The surface that the binder covers is a patchwork of strands and loops, with polar and nonpolar side chains mixed together. It belongs to an auxin-binding protein from a Gammaproteobacteria bacterium, and the chain shown may be just one domain of that protein.

The target sequence: MFLMNPAAGDAAETSDGSTPVDSEQGLFKVSYRSSLEPIVINEMHEWVLHVSTPDGQAVDDASISIAGGMPAHNHGLPTNPQVTENLGNGSYRVEGLRFHMRGDWEIVIDISAGEQADRVRIAIRL

The binder is a nanobody, numbered sequentially along its chain, and it starts as: QVQLVETGGGLVQPGGSLKLSCAASGSISSFSYLGWYRQAPGKQRELVATMQNGVPYISEDSVKGRFTISRDNAKNTVYLQMNSLKPEDTAVYYCNAIGPGPRGKDYWGQGTQVTVSS

A model of the two together, with the target as the first chain:
């Protein structure tokens, strides 16, 4: 199973969110900052996402959806995180983050801006 | 504002059973997440069982097959049935609920002590 994701093997060992991750089709770059540093389980918190084009231009008109889960446990986040504020300059506040158990999490971010749509998968090891 | 109160703890011999109750002061039917946690002396609080969107989950192999989570919406109560209890199940057991939406409140009870000892 892990052999089918070679790009994530070396790059996914630890992510602090500050290094942008390329979306799957390469249309966007996404980074995040968590209000908890480090992220701890059972604590409600928020992220600020930054969305840019591949050449570094801020994306201010994105529609963003967030979902998460634990592939090994076949269940999602205990909450329903959503963008609650467009902060400008490509930054978006996401409220409602809460990880309820230790292990490997995958946060899936779907981004739509204009005619473009793409997906980022962020690995969180807790 | 919802308050959660756990009951049903106590002293029990190994192999015994207990049923914990978590009574809510308000409706829990709209809550997407209900959970039971435990904290043994000197350890971090750990997840035991959840009911998320009506789907139960037991978090650890050590309790699978022995513990069951359920709820009764008419009584605004969540249960943890604990069978075949072992000394390592000794802990304070906490009920947790999370309200709907990204700003949903995170509610915790005060806990109920479970002690498994001969």
């Amino acid at each position: 199973m892990f052999l089918m994701n070679p790009a994530a093997g070396d790059a996914a060992e630890t992510s602090d969110g500050s290094t942008p991750v390329d979306s799957e089709q390469g249309l966007f770059k996404v980074s995040y900052r968590s209000s908890l540093e480090p992220i701890v389980i059972n604590e409600m918190h928020e992220w600020v996402l930054h969305v840019s084009t591949p050449d570094g231009q801020a994306v201010d008109d994105a529609s963003i959806s967030i979902a998460g889960g634990m592939p090994a446990h076949n269940h999602g986040l205990p909450t329903n995180p959503q963008v609650t504020e467009n902060l400008g300059n490509g930054s978006y506040r996401v409220e409602g983050l809460r990880f309820h158990m230790r292990g490997d999490w995958e946060i899936v971010i779907d981004i739509s801006a204009g005619e473009q749509a793409d997906r980022v998968r962020i690995a969180i090891r807790l | 504002q919802v308050q959660l109160v756990e009951t049903g703890g106590g002293l029990v011999q190994p192999g015994g059973s207990l049923k914990l109750s978590c009574a809510a002061s308000g409706s829990i039917s709209s809550f997407s997440y209900l959970g039971w946690y435990r904290q043994a002396p000197g350890k971090q609080r750990e997840l035991v069982a959840t009911m998320q969107n009506g789907v139960p989950y037991i978090s650890e192999d050590s309790v699978k097959g022995r513990f069951t989570i359920s709820r009764d919406n008419a009584k605004n109560t969540v249960y943890l049935q604990m069978n075949s209890l072992k000394p390592e199940d000794t802990a304070v057991y906490y009920c947790n609920a999370i309200g709907p939406g990204p700003r949903g409140k995170d509610y915790w009870g005060q806990g109920t002590q479970v002690t498994v000892s001969s």

Every structure and every verdict on binding here comes from computation, with nothing measured. Each mutant is built on the running best and compared with it, and all swaps are in the binder. The starting design, which has no reliably modelled position on the target, is the first running best.

Do Y33G in CDR1, Y57D in CDR2 and D106E in CDR3 together strengthen or weaken the predicted complex? They weaken it. Two aromatic rings go, and one acidic side chain grows longer. Neither design docks convincingly, so no contact explains the loss and no single swap can be blamed.

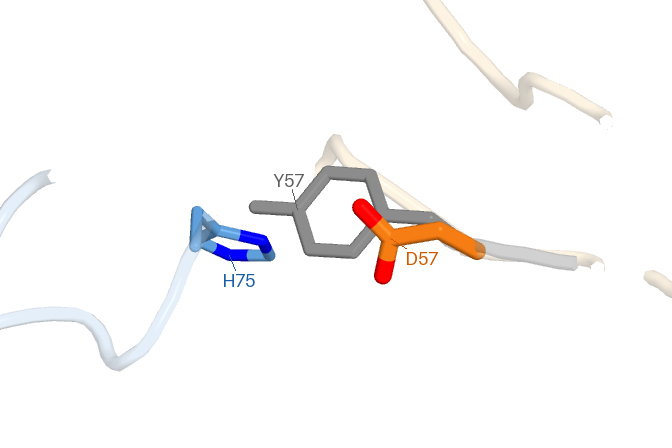
Y57D near target H75, with the old binder laid onto the new pose; in the close-ups the old side chain is gray, the new one orange and the target blue. Dashes in these pictures mark polar contacts in a single prediction; a bond that most other predictions lack is treated as absent in the text.

Are Q52W in CDR2, with P102S and D106Y in CDR3, likely to hurt the interaction? Yes, they are predicted to hurt it. The mutant gains two large rings while giving up a proline and a negative charge, and its placement remains uncertain.

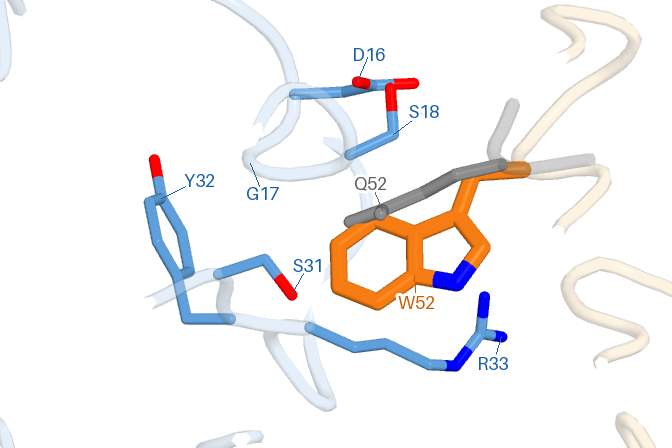
Q52W near target D16, S18, Y32 and R33, with the old binder laid onto the new pose.

Is predicted binding up, down or flat after G101L in CDR3? Down. Leucine adds a greasy side chain and narrows the backbone shapes open to glycine, but there is no trustworthy pose to show which effect matters.

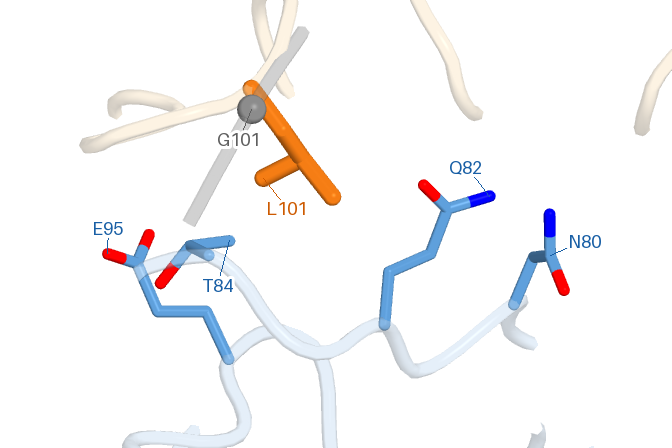
G101L near target N80, Q82, T84 and E95, with the old binder laid onto the new pose.

Is the mutant with Y57I in CDR2, plus I98R and G99P in CDR3, a poorer binder than the running best? Yes, it is predicted to be poorer. CDR3 acquires a positive charge and a backbone constraint, and CDR2 loses a ring. The binder is still unsettled, leaving the cause open.

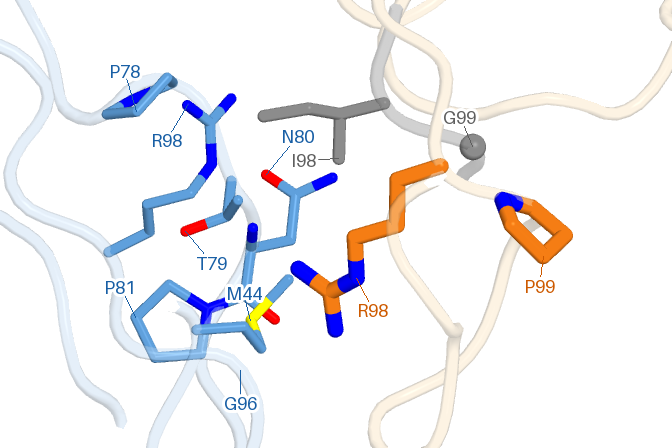
I98R and G99P near target M44, P78, T79 and R98.

Is Q52F an upgrade for predicted binding? No, it is a downgrade. This swap replaces a hydrogen-bonding amide in CDR2 with a nonpolar ring, and the model again finds no dependable fit.

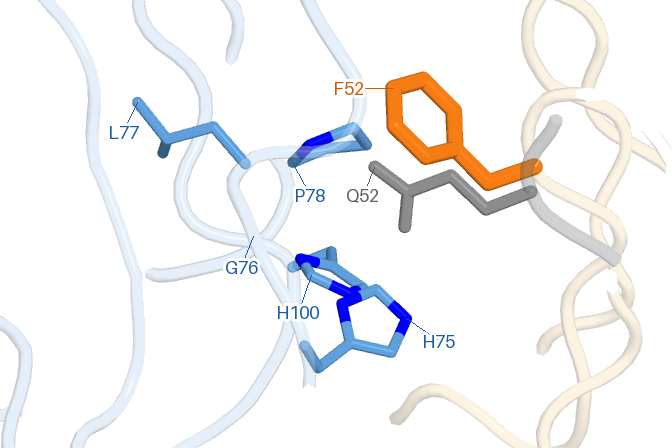
Q52F near target H75, L77, P78 and H100.

Does D106N strengthen or weaken the modelled complex? It weakens it. Asparagine keeps roughly the shape of aspartate without the charge, which hints that the charge is useful in CDR3, though neither design offers reliable contacts to confirm it.

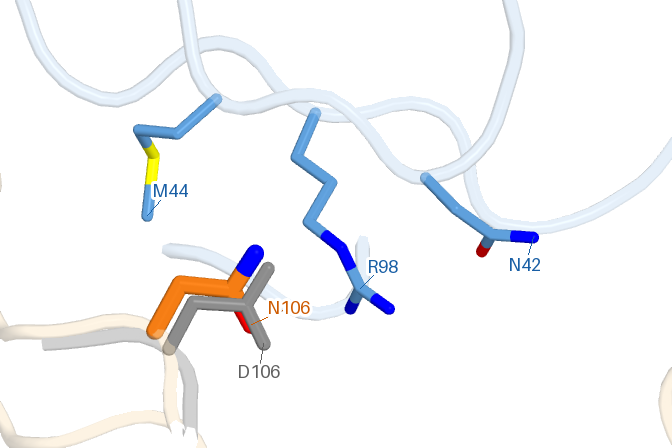
D106N near target N42, M44 and R98.

Would Y33M be expected to harm the interaction? Yes, it likely does. A flat CDR1 ring with a hydroxyl becomes a flexible nonpolar chain. With the docking uncertain before and after, the reason is unclear.

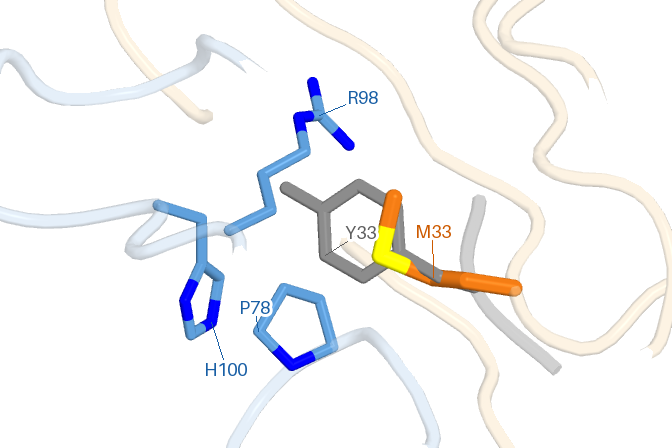
Y33M near target P78, R98 and H100.

Up, down or flat: where does predicted binding go after N96I? Down. A polar residue at the base of CDR3 turns branched and hydrophobic, and no interface emerges to explain the result. The starting design remains the running best.

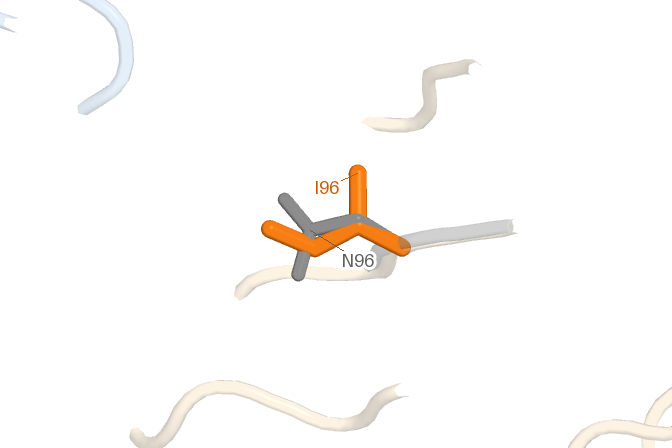
N96I, with the old binder laid onto the new pose and no target residue close enough to draw.

Is the G104P mutant predicted to bind more poorly than the running best? No, it is predicted to bind far better. The nanobody now takes a defined position, with the new CDR3 proline resting against target M44 and G96. Its nonpolar ring suits a methionine and the exposed backbone of a glycine. Proline also restricts its own backbone, so it may hold the loop in a shape that fits. G104P is carried forward.

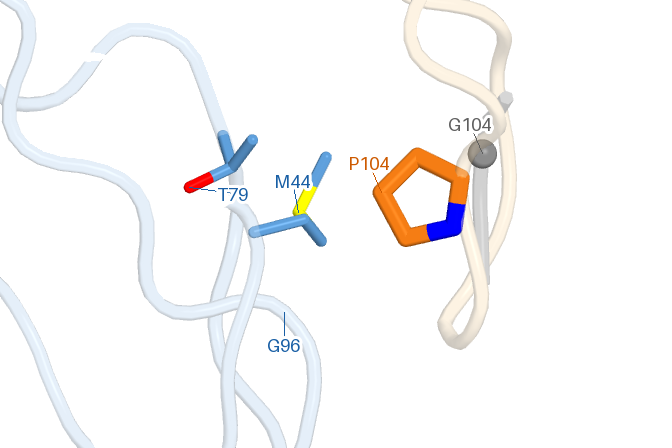
G104P near target M44, T79 and G96.

Is the CDR3 trio P100Q, P104G and K105E an upgrade for predicted binding? No, it is a large downgrade, and the defined pose disappears. Binder P100 and K105 have no persistent target contacts in the running best, whereas P104 lies against target M44 and G96. Undoing the previous gain is the likeliest cause, although the other swaps also alter the loop's stiffness and charge.

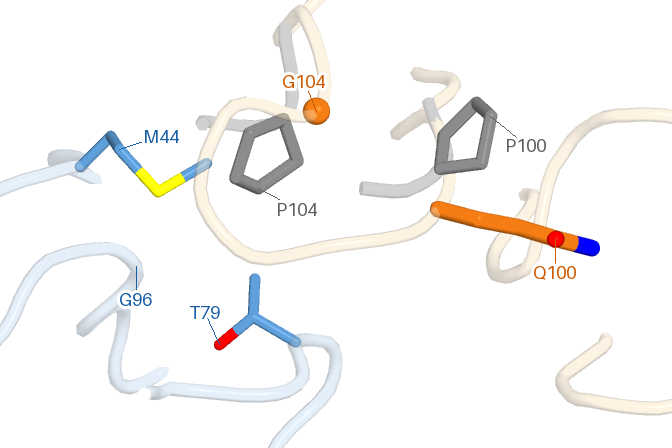
P104G and P100Q near target M44, T79 and G96.

Does Y33I strengthen or weaken the predicted complex? It weakens it greatly. In the running best, the tyrosine leans on target P78 and H100, both ring-bearing partners that suit an aromatic face. With isoleucine, the binder can no longer be placed reliably. In this arrangement, the shorter side chain probably cannot span the same surface.

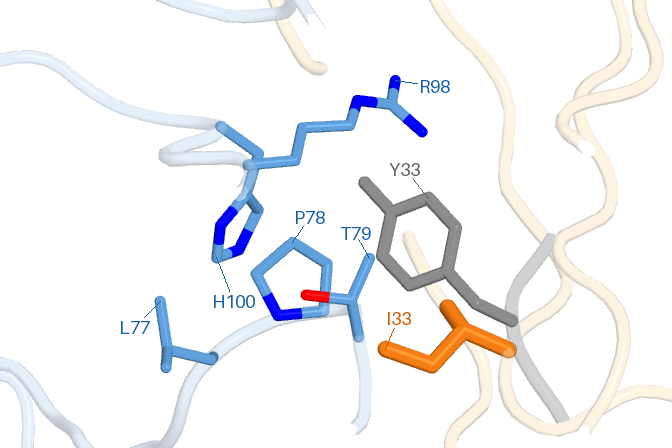
Y33I near target P78, T79 and H100.

Is G101L likely to hurt the interaction now that P104 is present? Yes, it is predicted to hurt badly. The glycine makes no lasting contact, while the leucine lies across target Q82, T84 and E95, and the whole binder shifts. The backbone of binder R45 gains a hydrogen bond to target N42, binder Y57 gains one to target H75, and binder I98 meets target M44. In exchange, binder Y33 leaves target H100, binder L47 leaves target M101, and binder Y37 loses its hydrogen bond to target N42. The new contacts apparently fail to repay that disruption.

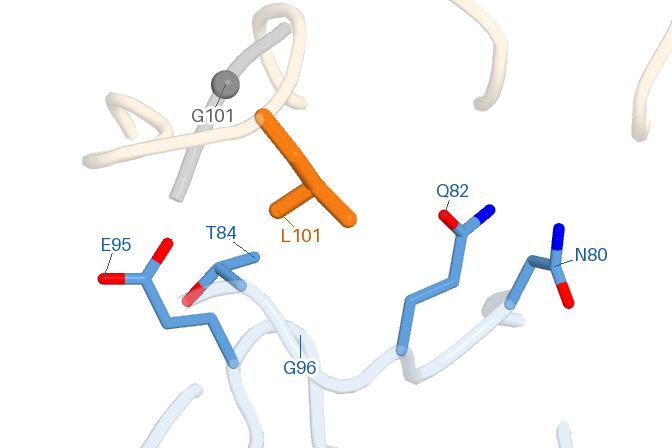
G101L near target Q82, T84 and E95, with the old binder laid onto the new pose.

Is predicted binding up, down or flat after T50Y and Y57L in CDR2, with P104M in CDR3? Far down, and the pose becomes uncertain. Beforehand, binder T50 only grazes target H75 and H100, binder Y57 rests on target H75, and binder P104 sits against target M44 and G96. Crowding at position 50, the missing aromatic ring and a looser CDR3 are all plausible causes that this mutant cannot separate.

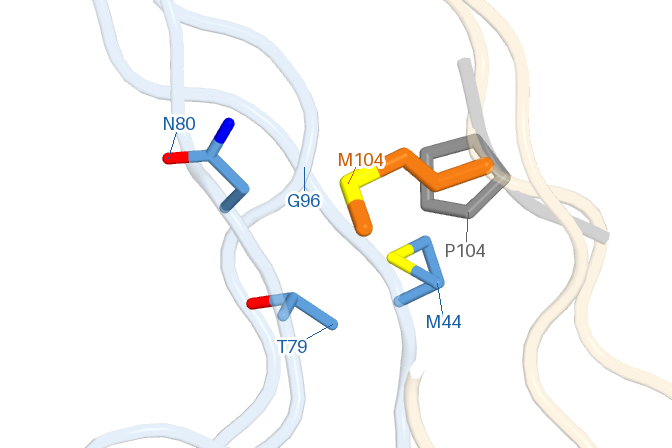
P104M near target M44, T79 and G96.

Is the T50N mutant expected to be a poorer binder than the running best? No, it is expected to be a better one. Where threonine just brushes target H75 and H100, asparagine forms a hydrogen bond to H75. Its amide reaches a little farther and can both donate and accept, which suits a histidine. That seems to outweigh the loss of the hydrogen bond between binder Y37 and target N42. T50N joins G104P in the running best.

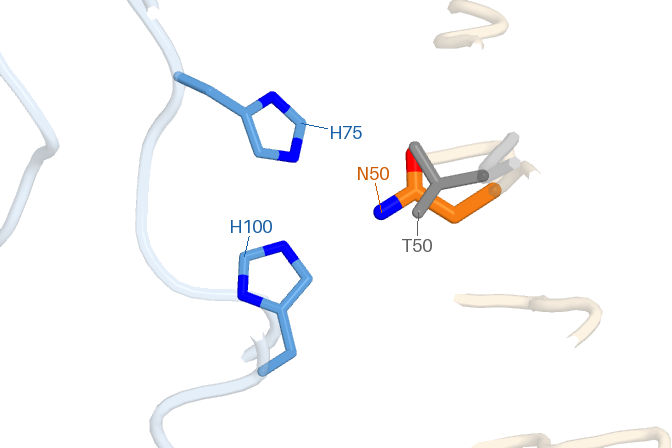
T50N near target H75 and H100.

With N50 in place, is G101L an upgrade for predicted binding? No, it is a steep downgrade. Unlike the glycine, the leucine reaches target Q82 and E95, and binder L47 gains contact with target H100. Nearby, binder R103 forms a backbone hydrogen bond to target E95 but stops nestling against that residue and T84. Leucine may be disturbing its neighbor, though the contacts do not clearly explain so large a drop.

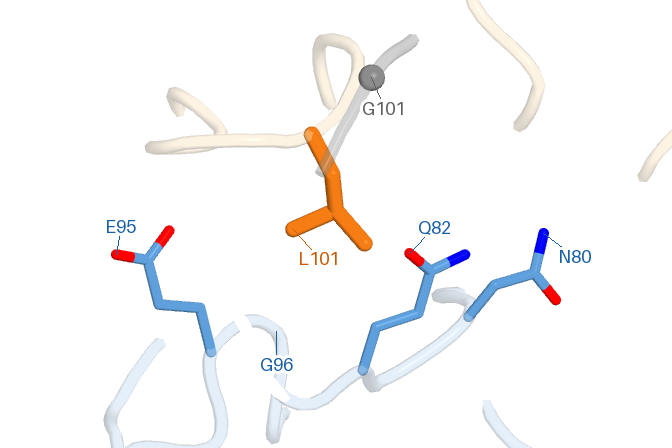
G101L near target N80, Q82, E95 and G96.

Does Y33I strengthen or weaken the modelled complex in the presence of N50? It weakens it sharply. The tyrosine's contacts with target P78 and H100 go, along with any dependable pose. The improvement in CDR2 evidently does not make up for losing that ring.

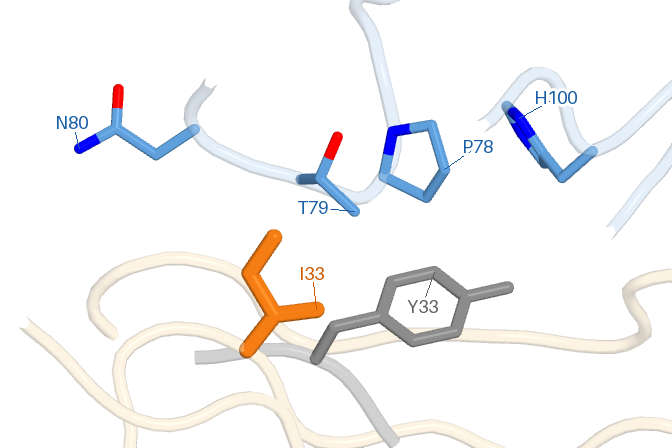
Y33I near target P78, T79 and H100.

Are Y33M, Q52L and P102Q, one in each CDR, likely to damage the interaction? Yes, the predicted damage is severe, and the docking is again unreliable. In the running best, binder Y33 lies against target P78 and H100. Binder Q52 also touches P78 and hydrogen bonds to the backbone of target L77, which a leucine side chain cannot do. Binder P102 only skims target Q82, T84 and E95. Losing both supports around P78 could explain the fall, but no swap is isolated here.

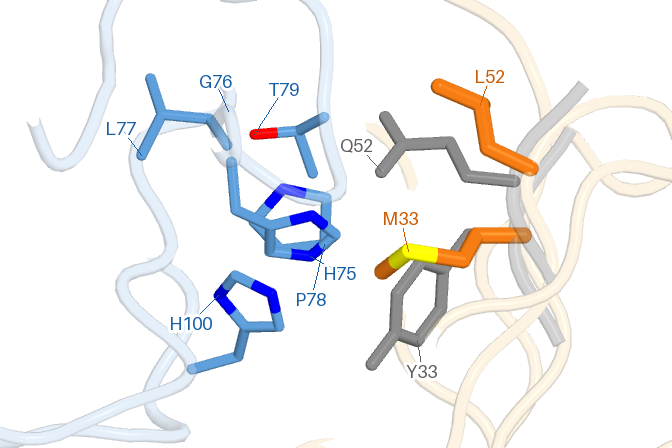
Q52L and Y33M near target L77, P78, T79 and H100, with the mutant laid onto the earlier design's pose.

Up, down or flat: what is the prediction after Y33I, Y57S and G101L together? Up. The binder shifts, and I33 now rests on target T79 in place of the tyrosine's partners, P78 and H100. Binder S57 makes no lasting contact, whereas Y57 lay against target H75 and M101. Binder L101 covers target Q82, T84 and E95, which the glycine did not steadily touch.

Other contacts rearrange too. Binder N50 hydrogen bonds to the backbone of target P78, and binder I58 settles against that proline. Binder L47 moves from target M101 to H100, while binder I98 leaves target P78 and T79. Y33I and G101L are each predicted to be very harmful alone, so the gain belongs to the combination. Perhaps removing both tyrosines lets the binder settle where the leucine fits, but Y57S is never tested separately. All three swaps are kept.

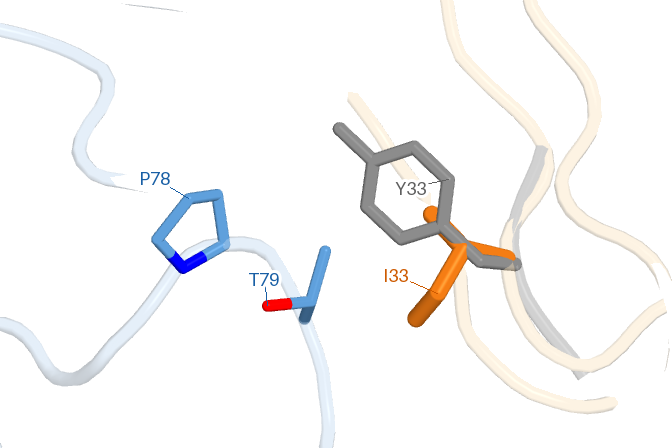
Y33I near target P78 and T79, with the old binder laid onto the new pose.

The best design overall therefore carries Y33I, T50N, Y57S, G101L and G104P. It has a confidently modelled interface and is predicted to bind far better than the start.

Its sequence: QVQLVETGGGLVQPGGSLKLSCAASGSISSFSILGWYRQAPGKQRELVANMQNGVPSISEDSVKGRFTISRDNAKNTVYLQMNSLKPEDTAVYYCNAIGPLPRPKDYWGQGTQVTVSS

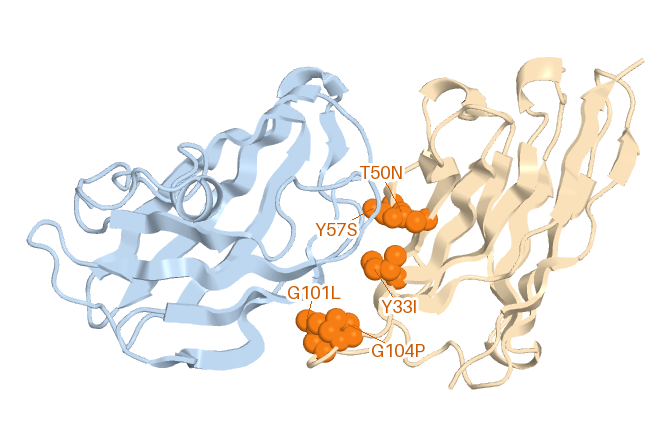
The whole final complex, with the target pale blue, the binder pale orange and the side chains that differ from the start as orange spheres.

What does this target want from a binder? The predictions favor a CDR3 that covers target M44 and the neighboring strands, above all with a rigid proline at binder position 104, which ends up against target M44 and E95. Nonpolar binder I98 also meets M44, while binder L101 lies over target Q82, T84 and E95, with P102 beside it on T84. Complementary charges complete this part of the model. Binder D106 touches target M44 and forms a salt bridge with target R98. Binder R103 holds target E95 through a salt bridge and a backbone hydrogen bond, despite sitting near the like charge of target R93.

At target P78 and T79, the predictions favor a small hydrogen-bonding amide at binder position 50, flanked by nonpolar I58 and I33. The framework contributes as well: binder L47 rests on target H100, Y37 touches target N42 and hydrogen bonds to target R98, Q44 hydrogen bonds to target R102, and the R45 backbone bonds to target N42. These framework positions are never varied, so their importance is inferred from the model alone.

The predictions argue against giving up binder P104, neutralizing D106 or putting large nonpolar residues at position 52, although the evidence for the last two comes from uncertain poses or combined swaps. They also argue against replacing Y33 or introducing L101 in isolation. Isoleucine at 33 and leucine at 101 are favored only as a set with serine at 57, in the shifted pose that the three produce together.